# Antibody mutations against a PilZ domain-containing protein

The target was a PilZ domain-containing protein from Pseudomonadota.

Target sequence: MSTPYPNLKPVLVELRLDEVDSRGGAVAEMIASTARPMALSISPELMWYGFVLNDRGITRITPGTRAHCTISFINHDGAKEVFPCGRVAAFGDGSSTKGLIRIIRFD

Starting antibody Fv, numbered sequentially along each chain: VH: EVQLVQSGAEVKKPGSSVKVSCKASGGTFSKDAISWVRQAPGQGLEWMGVIDLLFRSLNYAQKFQGRVTITADESTSTAYMELSSLRSEDTAVYYCARGLEESPDPFYWGQGTLVTVSS VL: NFMLTQPHSVSESPGKTVTISCTRSSGSIRNSLVQWYQQRPGSAPTTVIYEDSKRASGVPDRFSGSIDSSSNSASLTISGLKTEDEADYYCQSFDYNNYATVFGGGTKLTVL

Backbone model:
Amino acid sequence: MSTPYPNLKPVLVELRLDEVDSRGGAVAEMIASTARPMALSISPELMWYGFVLNDRGITRITPGTRAHCTISFINHDGAKEVFPCGRVAAFGDGSSTKGLIRIIRFD
Amino acid sequence: EVQLVQSGAEVKKPGSSVKVSCKASGGTFSKDAISWVRQAPGQGLEWMGVIDLLFRSLNYAQKFQGRVTITADESTSTAYMELSSLRSEDTAVYYCARGLEESPDPFYWGQGTLVTVSS
Amino acid sequence: NFMLTQPHSVSESPGKTVTISCTRSSGSIRNSLVQWYQQRPGSAPTTVIYEDSKRASGVPDRFSGSIDSSSNSASLTISGLKTEDEADYYCQSFDYNNYATVFGGGTKLTVL
């Protein structure tokens, strides 16, 4: 209805999608309906946290651009413990990074 | 403790340029966003621009576009703001400000640098 | 591109409570976090409230911040007013679309 994943809790973020990933490859466009990105926590331990784009106004994010939007973590409570408000982390596919995510507000 | 120390007061003639420095200590400079804000006598706070070192963003307020240059030197943990083509209405106190942790929102403020532009 | 509008001045007697408003002109107040700064004459601004409602270190608990989605505004509330609270107060939010800091016009608080 209002968001693609109405049963998941919202998190307001800023995403920067790079043009080149950490392995030097071209970054593909992120499509909201299919993208399954993961945010990387390096503390207290190295761990990836899966999230989805969960914003009425976002259907895709183009490489080299920024998005101010709503996401949802699959493990909301776990992510909230390691990504405090204001925290910036890398995100990618679980092995390489493709951009940065800034946590603005957990709701 | 996080601290921002700015360069000293300056007196400038119209048409010249000024470059104000802002040395940061504490925290991790490469993850900072450094904002520049000025305040003319008796006036409010006026944002000039930001350099966000972590997100690699540099933006200027429209009013100063073309006259302001903001840079940073990571080796010395120092940000700079240069304002060119000075006019008398540029007389103000110039502040640098640093976010808490990785935030772009001002949290820690420098002491201010008075720039006086007079003939 | 949004603006933050504050009253130009407010006044209240010692021991009373004052509320300073900060209204966002477009887009939701919840689209970014709200900060509040205190500035005494001749001094640099200091942060009193950050992330909508968190007090900076050393700020008394009689200072509080809140946001209200229905009026699209933030508020700084100072209870138990003291003469040393007399200062200018600024609200601030970040514009992530333009990557710019937006300040309110400032409010002069007079404690009579």

Every structure and outcome here was computed, and none came from a binding measurement.

## Step 1: light D52S

Light Asp52, in CDR-L2, formed a salt bridge with target Arg105. With serine there, the antibody was far less likely to bind than the start, by the model. It could not be placed reliably, suggesting that the charge pair was an important anchor.

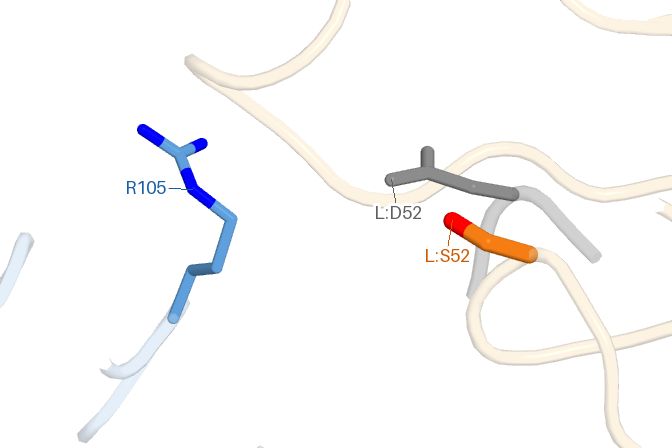
Light D52S beside target Arg105, with the old side chain gray, the new one orange and the target blue. Here and below, any dashes link polar atoms that lie close in one sampled model; only those that persist from model to model count as bonds in the text.

## Step 2: light S32D

Light Ser32, in CDR-L1, shared a backbone hydrogen bond with target Arg105. Aspartate underperformed the start badly in silico and gave no dependable pose. Despite the nearby arginine, a larger, charged group may not have fitted.

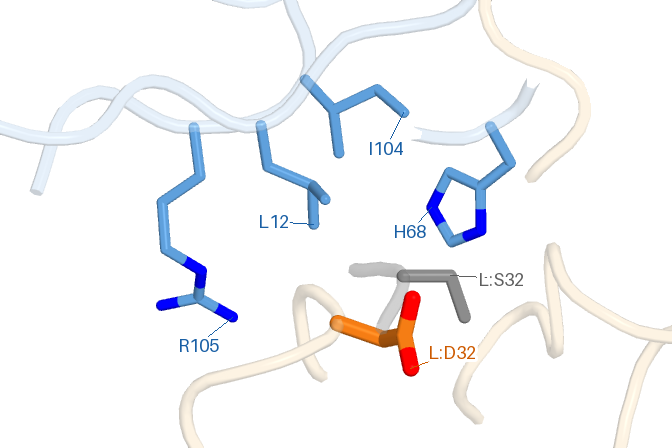
Light S32D with target Leu12, His68, Ile104 and Arg105.

## Step 3: heavy R56E and E101G

Heavy Arg56, in CDR-H2, sat near the similarly charged target Arg16, while heavy Glu101, in CDR-H3, grazed target Arg87. The pair of mutations outperformed the start in silico and became the running best.

Glu56 formed a salt bridge with Arg16, and Gly101 had no lasting contact. Turning repulsion into attraction was the likeliest benefit, although neither mutation was tested alone.

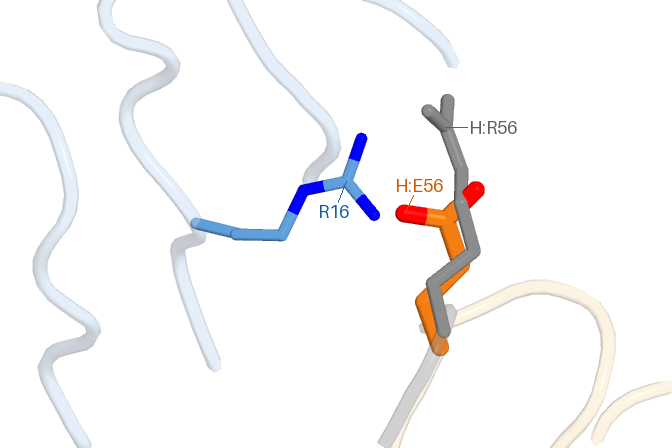
Heavy R56E beside target Arg16.

## Step 4: light N31F and Y99R

Light Asn31 had a backbone hydrogen bond with target His68, and light Tyr99, in CDR-L3, hydrogen-bonded to target Arg102. The variant was far inferior to the running best by the score. No trustworthy pose emerged. Phenylalanine's bulk or a positive charge facing Arg102 could have been responsible.

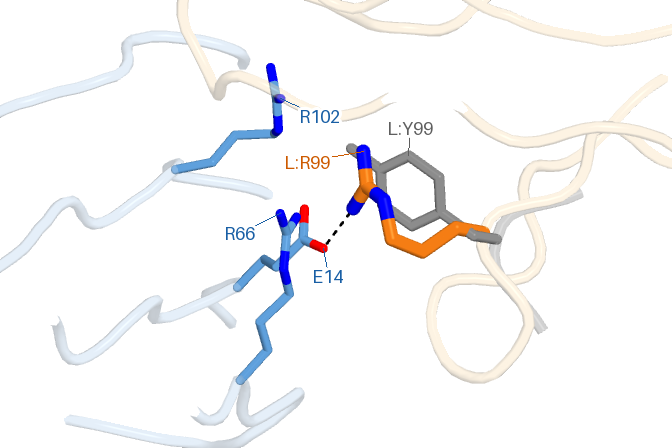
Light Y99R with target Glu14, Arg66 and Arg102.

## Step 5: heavy S57V

Heavy Ser57, in CDR-H2, hydrogen-bonded to target Arg66. Valine made the antibody more likely to bind, by the model, and was kept.

Val57 rested against Arg66, and heavy Leu54 gained a backbone hydrogen bond with target Arg16. Arginine has a hydrocarbon stem as well as a charged tip, which may explain why a small nonpolar neighbor suited it.

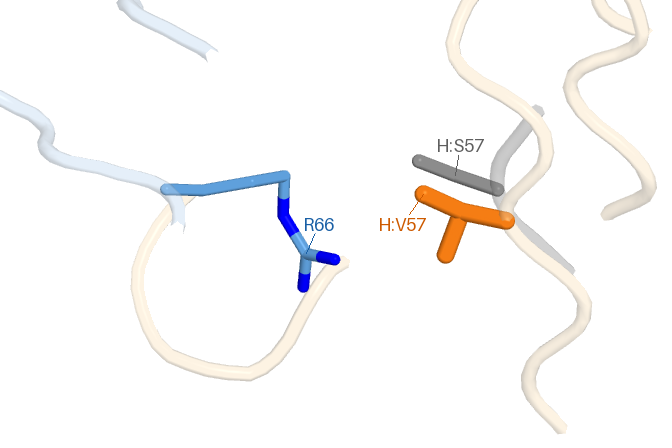
Heavy S57V beside target Arg66.

## Step 6: light L33F and Y96T

Light Leu33, in CDR-L1, brushed target Ile104 and Arg105, while light Tyr96, in CDR-L3, lay against target Glu14, His68 and Ile104. The variant underperformed the running best by a wide margin in silico, and its placement was uncertain. Threonine probably could not fill the ring's space, though Phe33 may also have interfered.

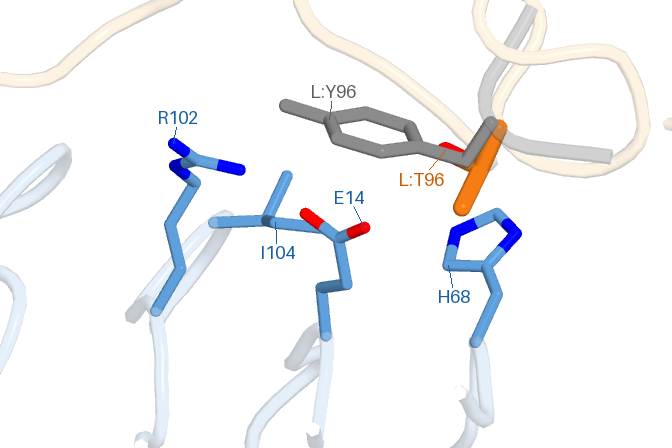
Light Y96T, overlaid on the earlier design's pose, with target Glu14, His68, Arg102 and Ile104.

## Step 7: heavy V57A and light R30D

Heavy Val57 contacted target Arg66. Light Arg30, in CDR-L1, formed a salt bridge with target Asp107 and lay along target Arg105 despite their like charges, sharing a backbone hydrogen bond with it. The combination was much inferior by the score.

Ala57 hardly reached Arg66, and Asp30 kept only the backbone bond. Lost packing and the lost salt bridge were both plausible causes.

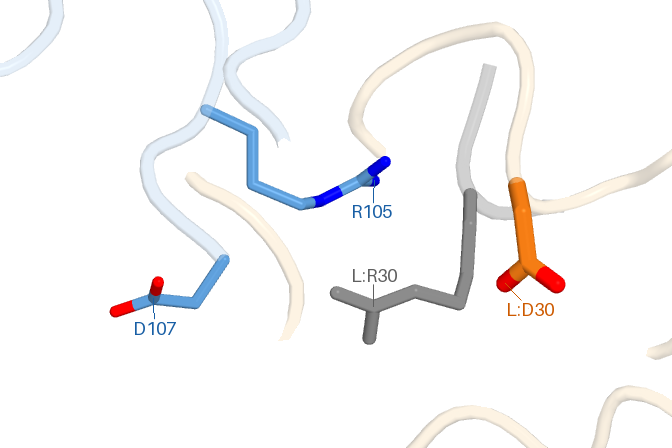
Light R30D with target Arg105 and Asp107.

## Step 8: heavy D32S and L54I

Heavy Asp32, in CDR-H1, had no stable target contact. Heavy Leu54, in CDR-H2, packed against target Val88 and Leu100 and had its backbone bond with Arg16. This variant was superior by the score and became the running best.

Ser32 remained unengaged and Ile54 kept only Val88. However, heavy Glu102 gained a salt bridge with target Arg87 and a hydrogen bond to the Val88 backbone, and the bridge from heavy Glu56 to Arg16 reappeared. The loops may have settled more favorably through either mutation.

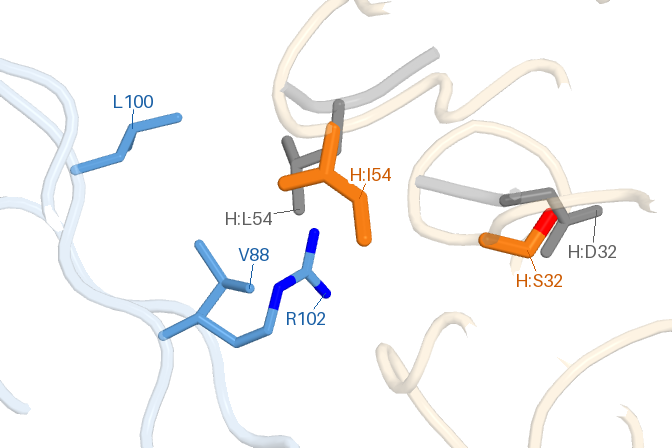
Heavy L54I and D32S with target Val88, Leu100 and Arg102.

## Step 9: light Y99N

Light Tyr99 now hydrogen-bonded to target Glu14 and Arg102 and packed against Glu14 and Arg66. Asparagine left the antibody less likely to bind, by the model.

Asn99 only hydrogen-bonded to Arg66, and heavy Glu102 lost its bond to the target Val88 backbone. A short amide apparently could not replace both ring and hydroxyl.

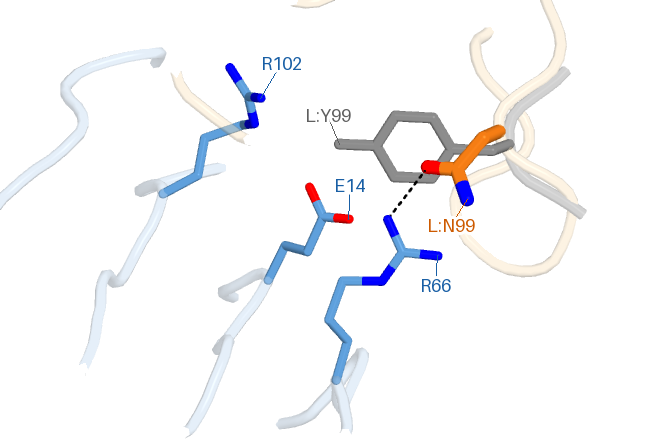
Light Y99N among target Glu14, Arg66 and Arg102.

## Step 10: light Y99K

Lysine replaced the same light Tyr99, which touched target Glu14, Arg66 and Arg102. It underperformed the running best in silico.

Lys99 merely skimmed Glu14 and Arg66. Heavy Phe55 gained a backbone hydrogen bond with Arg66, but heavy Val57 lost its packing there. A flexible cation seemed poorly suited to a site bordered by arginines.

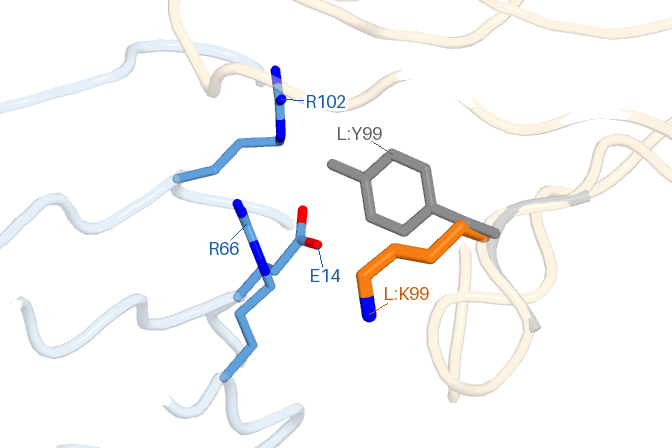
Light Y99K with target Glu14, Arg66 and Arg102.

## Step 11: heavy P104S and light N97P

Heavy Pro104, in CDR-H3, leaned on target Arg102, and light Asn97, in CDR-L3, lightly touched target His68. The variant was far less likely to bind, by the model.

Ser104 hydrogen-bonded to the target Cys85 backbone, and Pro97 grazed target Arg66. Heavy Glu102 switched its salt bridge from target Arg87 to Arg102 and lost its hold on Val88. Removing or adding a proline could have reshaped the loops.

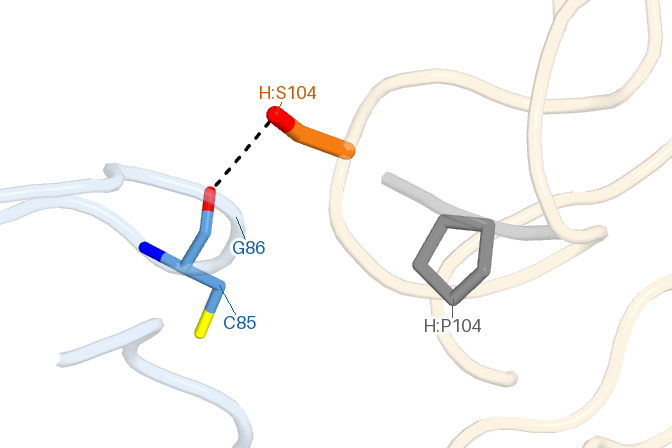
Heavy P104S with target Cys85 and Gly86, the old binder overlaid on the new pose.

## Step 12: heavy D52T

Heavy Asp52, in CDR-H2, formed a salt bridge with target Arg102. Threonine was far inferior by the score.

Thr52 found no steady partner. The bridges from heavy Glu56 to target Arg16 and heavy Glu102 to target Arg87 also vanished, as did light Tyr99's packing on target Arg66. Asp52 probably helped position the wider interface.

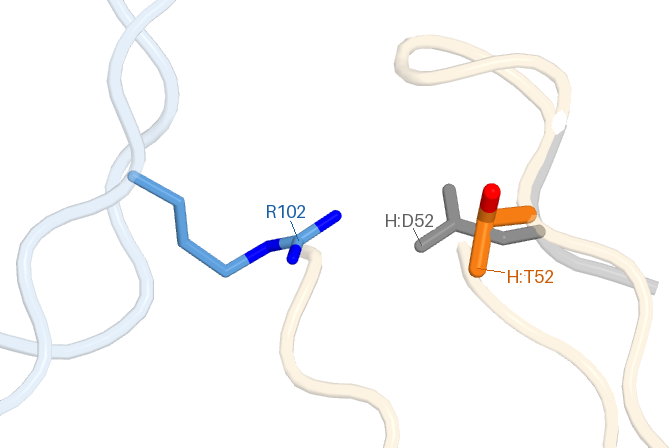
Heavy D52T beside target Arg102.

## Step 13: light E51R and Y99K

Light Glu51, in CDR-L2, rested on target Cys85, and light Tyr99 engaged target Glu14, Arg66 and Arg102. Together the mutations underperformed in silico.

Arg51 kept the Cys85 contact and added a hydrogen bond to its backbone, while Lys99 sat near the positive Arg66. Heavy Phe55 and Val57 changed contacts as in step 10. Since Y99K also lost alone, it may have accounted for this result.

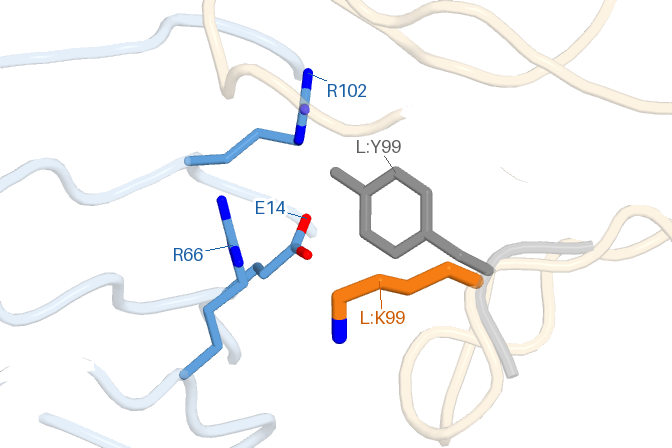
Light Y99K amid target Glu14, Arg66 and Arg102.

## Step 14: light L33D

In the running best, light Leu33 packed against target Arg105. Aspartate made the antibody much less likely to bind, by the model.

Asp33 did form a salt bridge with Arg105, but light Asp52 and Ser32 lost their bonds to it, and heavy Glu102 lost its bridge to target Arg87. The new acid seemingly competed for an arginine that already had partners.

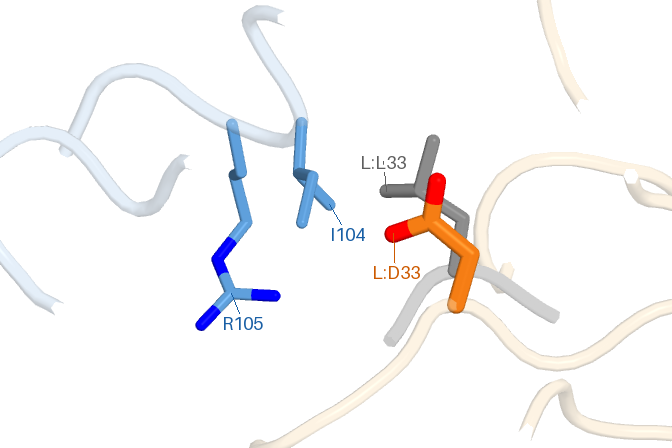
Light L33D with target Ile104 and Arg105.

## Step 15: heavy P104V

Heavy Pro104, lying against target Arg102, was changed to valine. This outperformed the running best in silico and was carried forward. Val104 made only marginal contact with Arg102, so the contacts did not explain the gain.

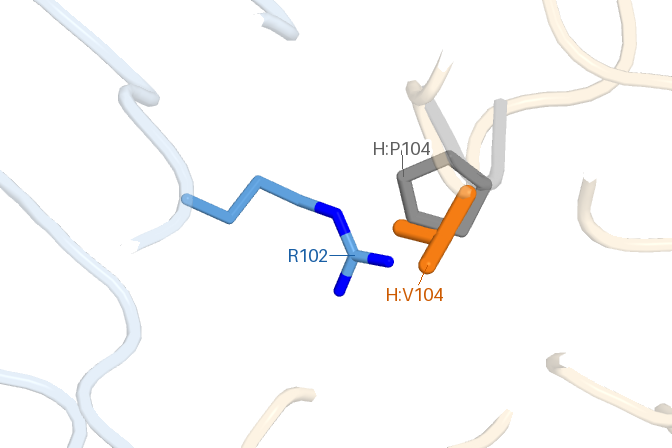
Heavy P104V beside target Arg102.

## Step 16: heavy F55R and light L33H

Heavy Phe55, in CDR-H2, nestled among target Glu14, Arg16, Val88, Leu100, Ile101 and Arg102, with a backbone hydrogen bond to Arg16. Light Leu33 now contacted target Ile104. The variant was greatly inferior by the score and had no reliable pose. A cation in that partly hydrophobic, arginine-lined site was probably costly, though His33 may have contributed.

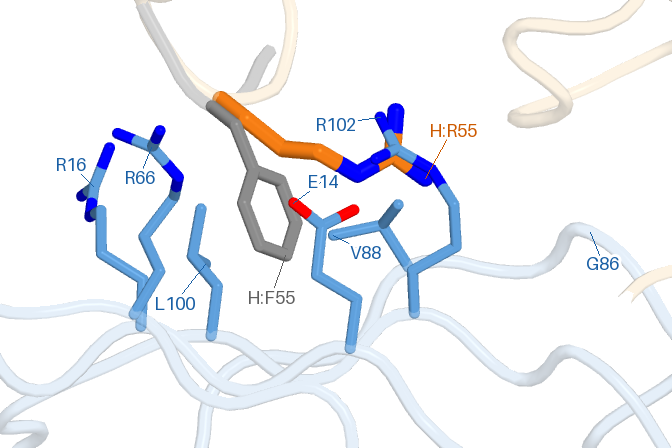
Heavy F55R, overlaid on the earlier design's pose, with target residues including Glu14, Arg16, Val88, Leu100 and Arg102.

## Step 17: heavy I54W

Heavy Ile54 sat against target Val88. Tryptophan was inferior to the running best by the score.

Trp54 kept Val88, reached target Leu100 and made a backbone hydrogen bond with target Arg16, but heavy Glu56 lost its bridge to Arg16. Leucine had shown the same pattern, hinting that these extra contacts came at the salt bridge's expense.

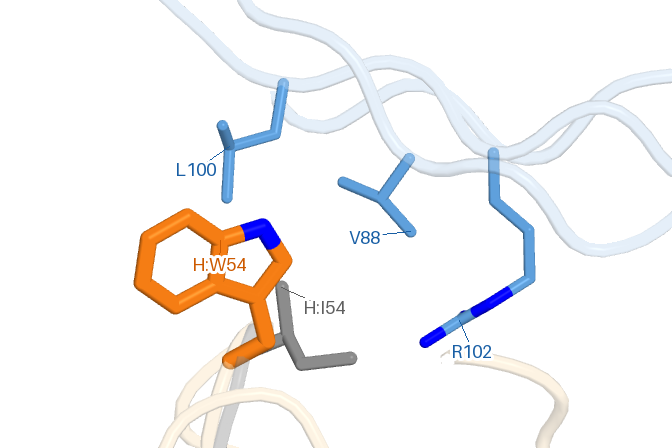
Heavy I54W with target Val88, Leu100 and Arg102.

## The final design and what the predictions favored

The best design came from step 15 and was far more likely to bind than the start, by the model. It carried heavy D32S, L54I, R56E, S57V, E101G and P104V with an unchanged light chain, and its interface was predicted confidently.

Final sequence: VH: EVQLVQSGAEVKKPGSSVKVSCKASGGTFSKSAISWVRQAPGQGLEWMGVIDLIFEVLNYAQKFQGRVTITADESTSTAYMELSSLRSEDTAVYYCARGLGESVDPFYWGQGTLVTVSS VL: NFMLTQPHSVSESPGKTVTISCTRSSGSIRNSLVQWYQQRPGSAPTTVIYEDSKRASGVPDRFSGSIDSSSNSASLTISGLKTEDEADYYCQSFDYNNYATVFGGGTKLTVL

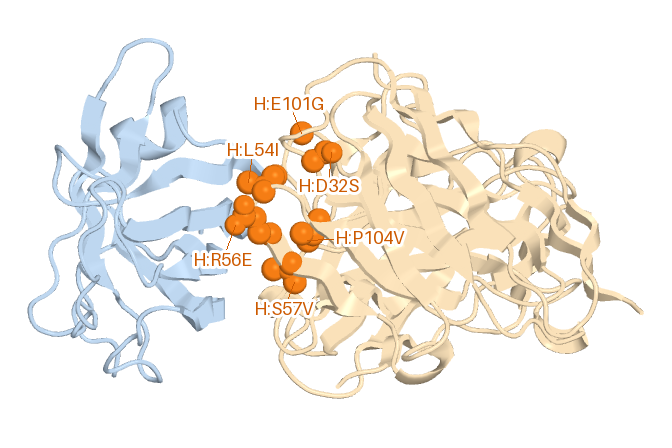
The whole final complex, with the target pale blue, the binder pale orange and side chains differing from the start as orange spheres.

Against this arginine-rich face of β-strands, the predictions favored acids with distinct partners: heavy Asp52 for target Arg102, heavy Glu56 for Arg16, heavy Glu102 for Arg87 and light Asp52 for Arg105. Light Arg30 supplied the opposite pairing with target Asp107, and light Arg30 through Ser32 made backbone hydrogen bonds.

The favored packing came from aromatics at heavy 55, light 96 and light 99, although only the last was mutated alone. Modest aliphatic side chains suited heavy 54, 57 and 104 and light 33.

The predictions argued against removing either Asp52, adding acids at light 32 or 33, placing positive charge at light 99 or probably heavy 55 and 56, and enlarging heavy 54 to tryptophan. New contacts tended not to pay when established salt bridges were lost along the way.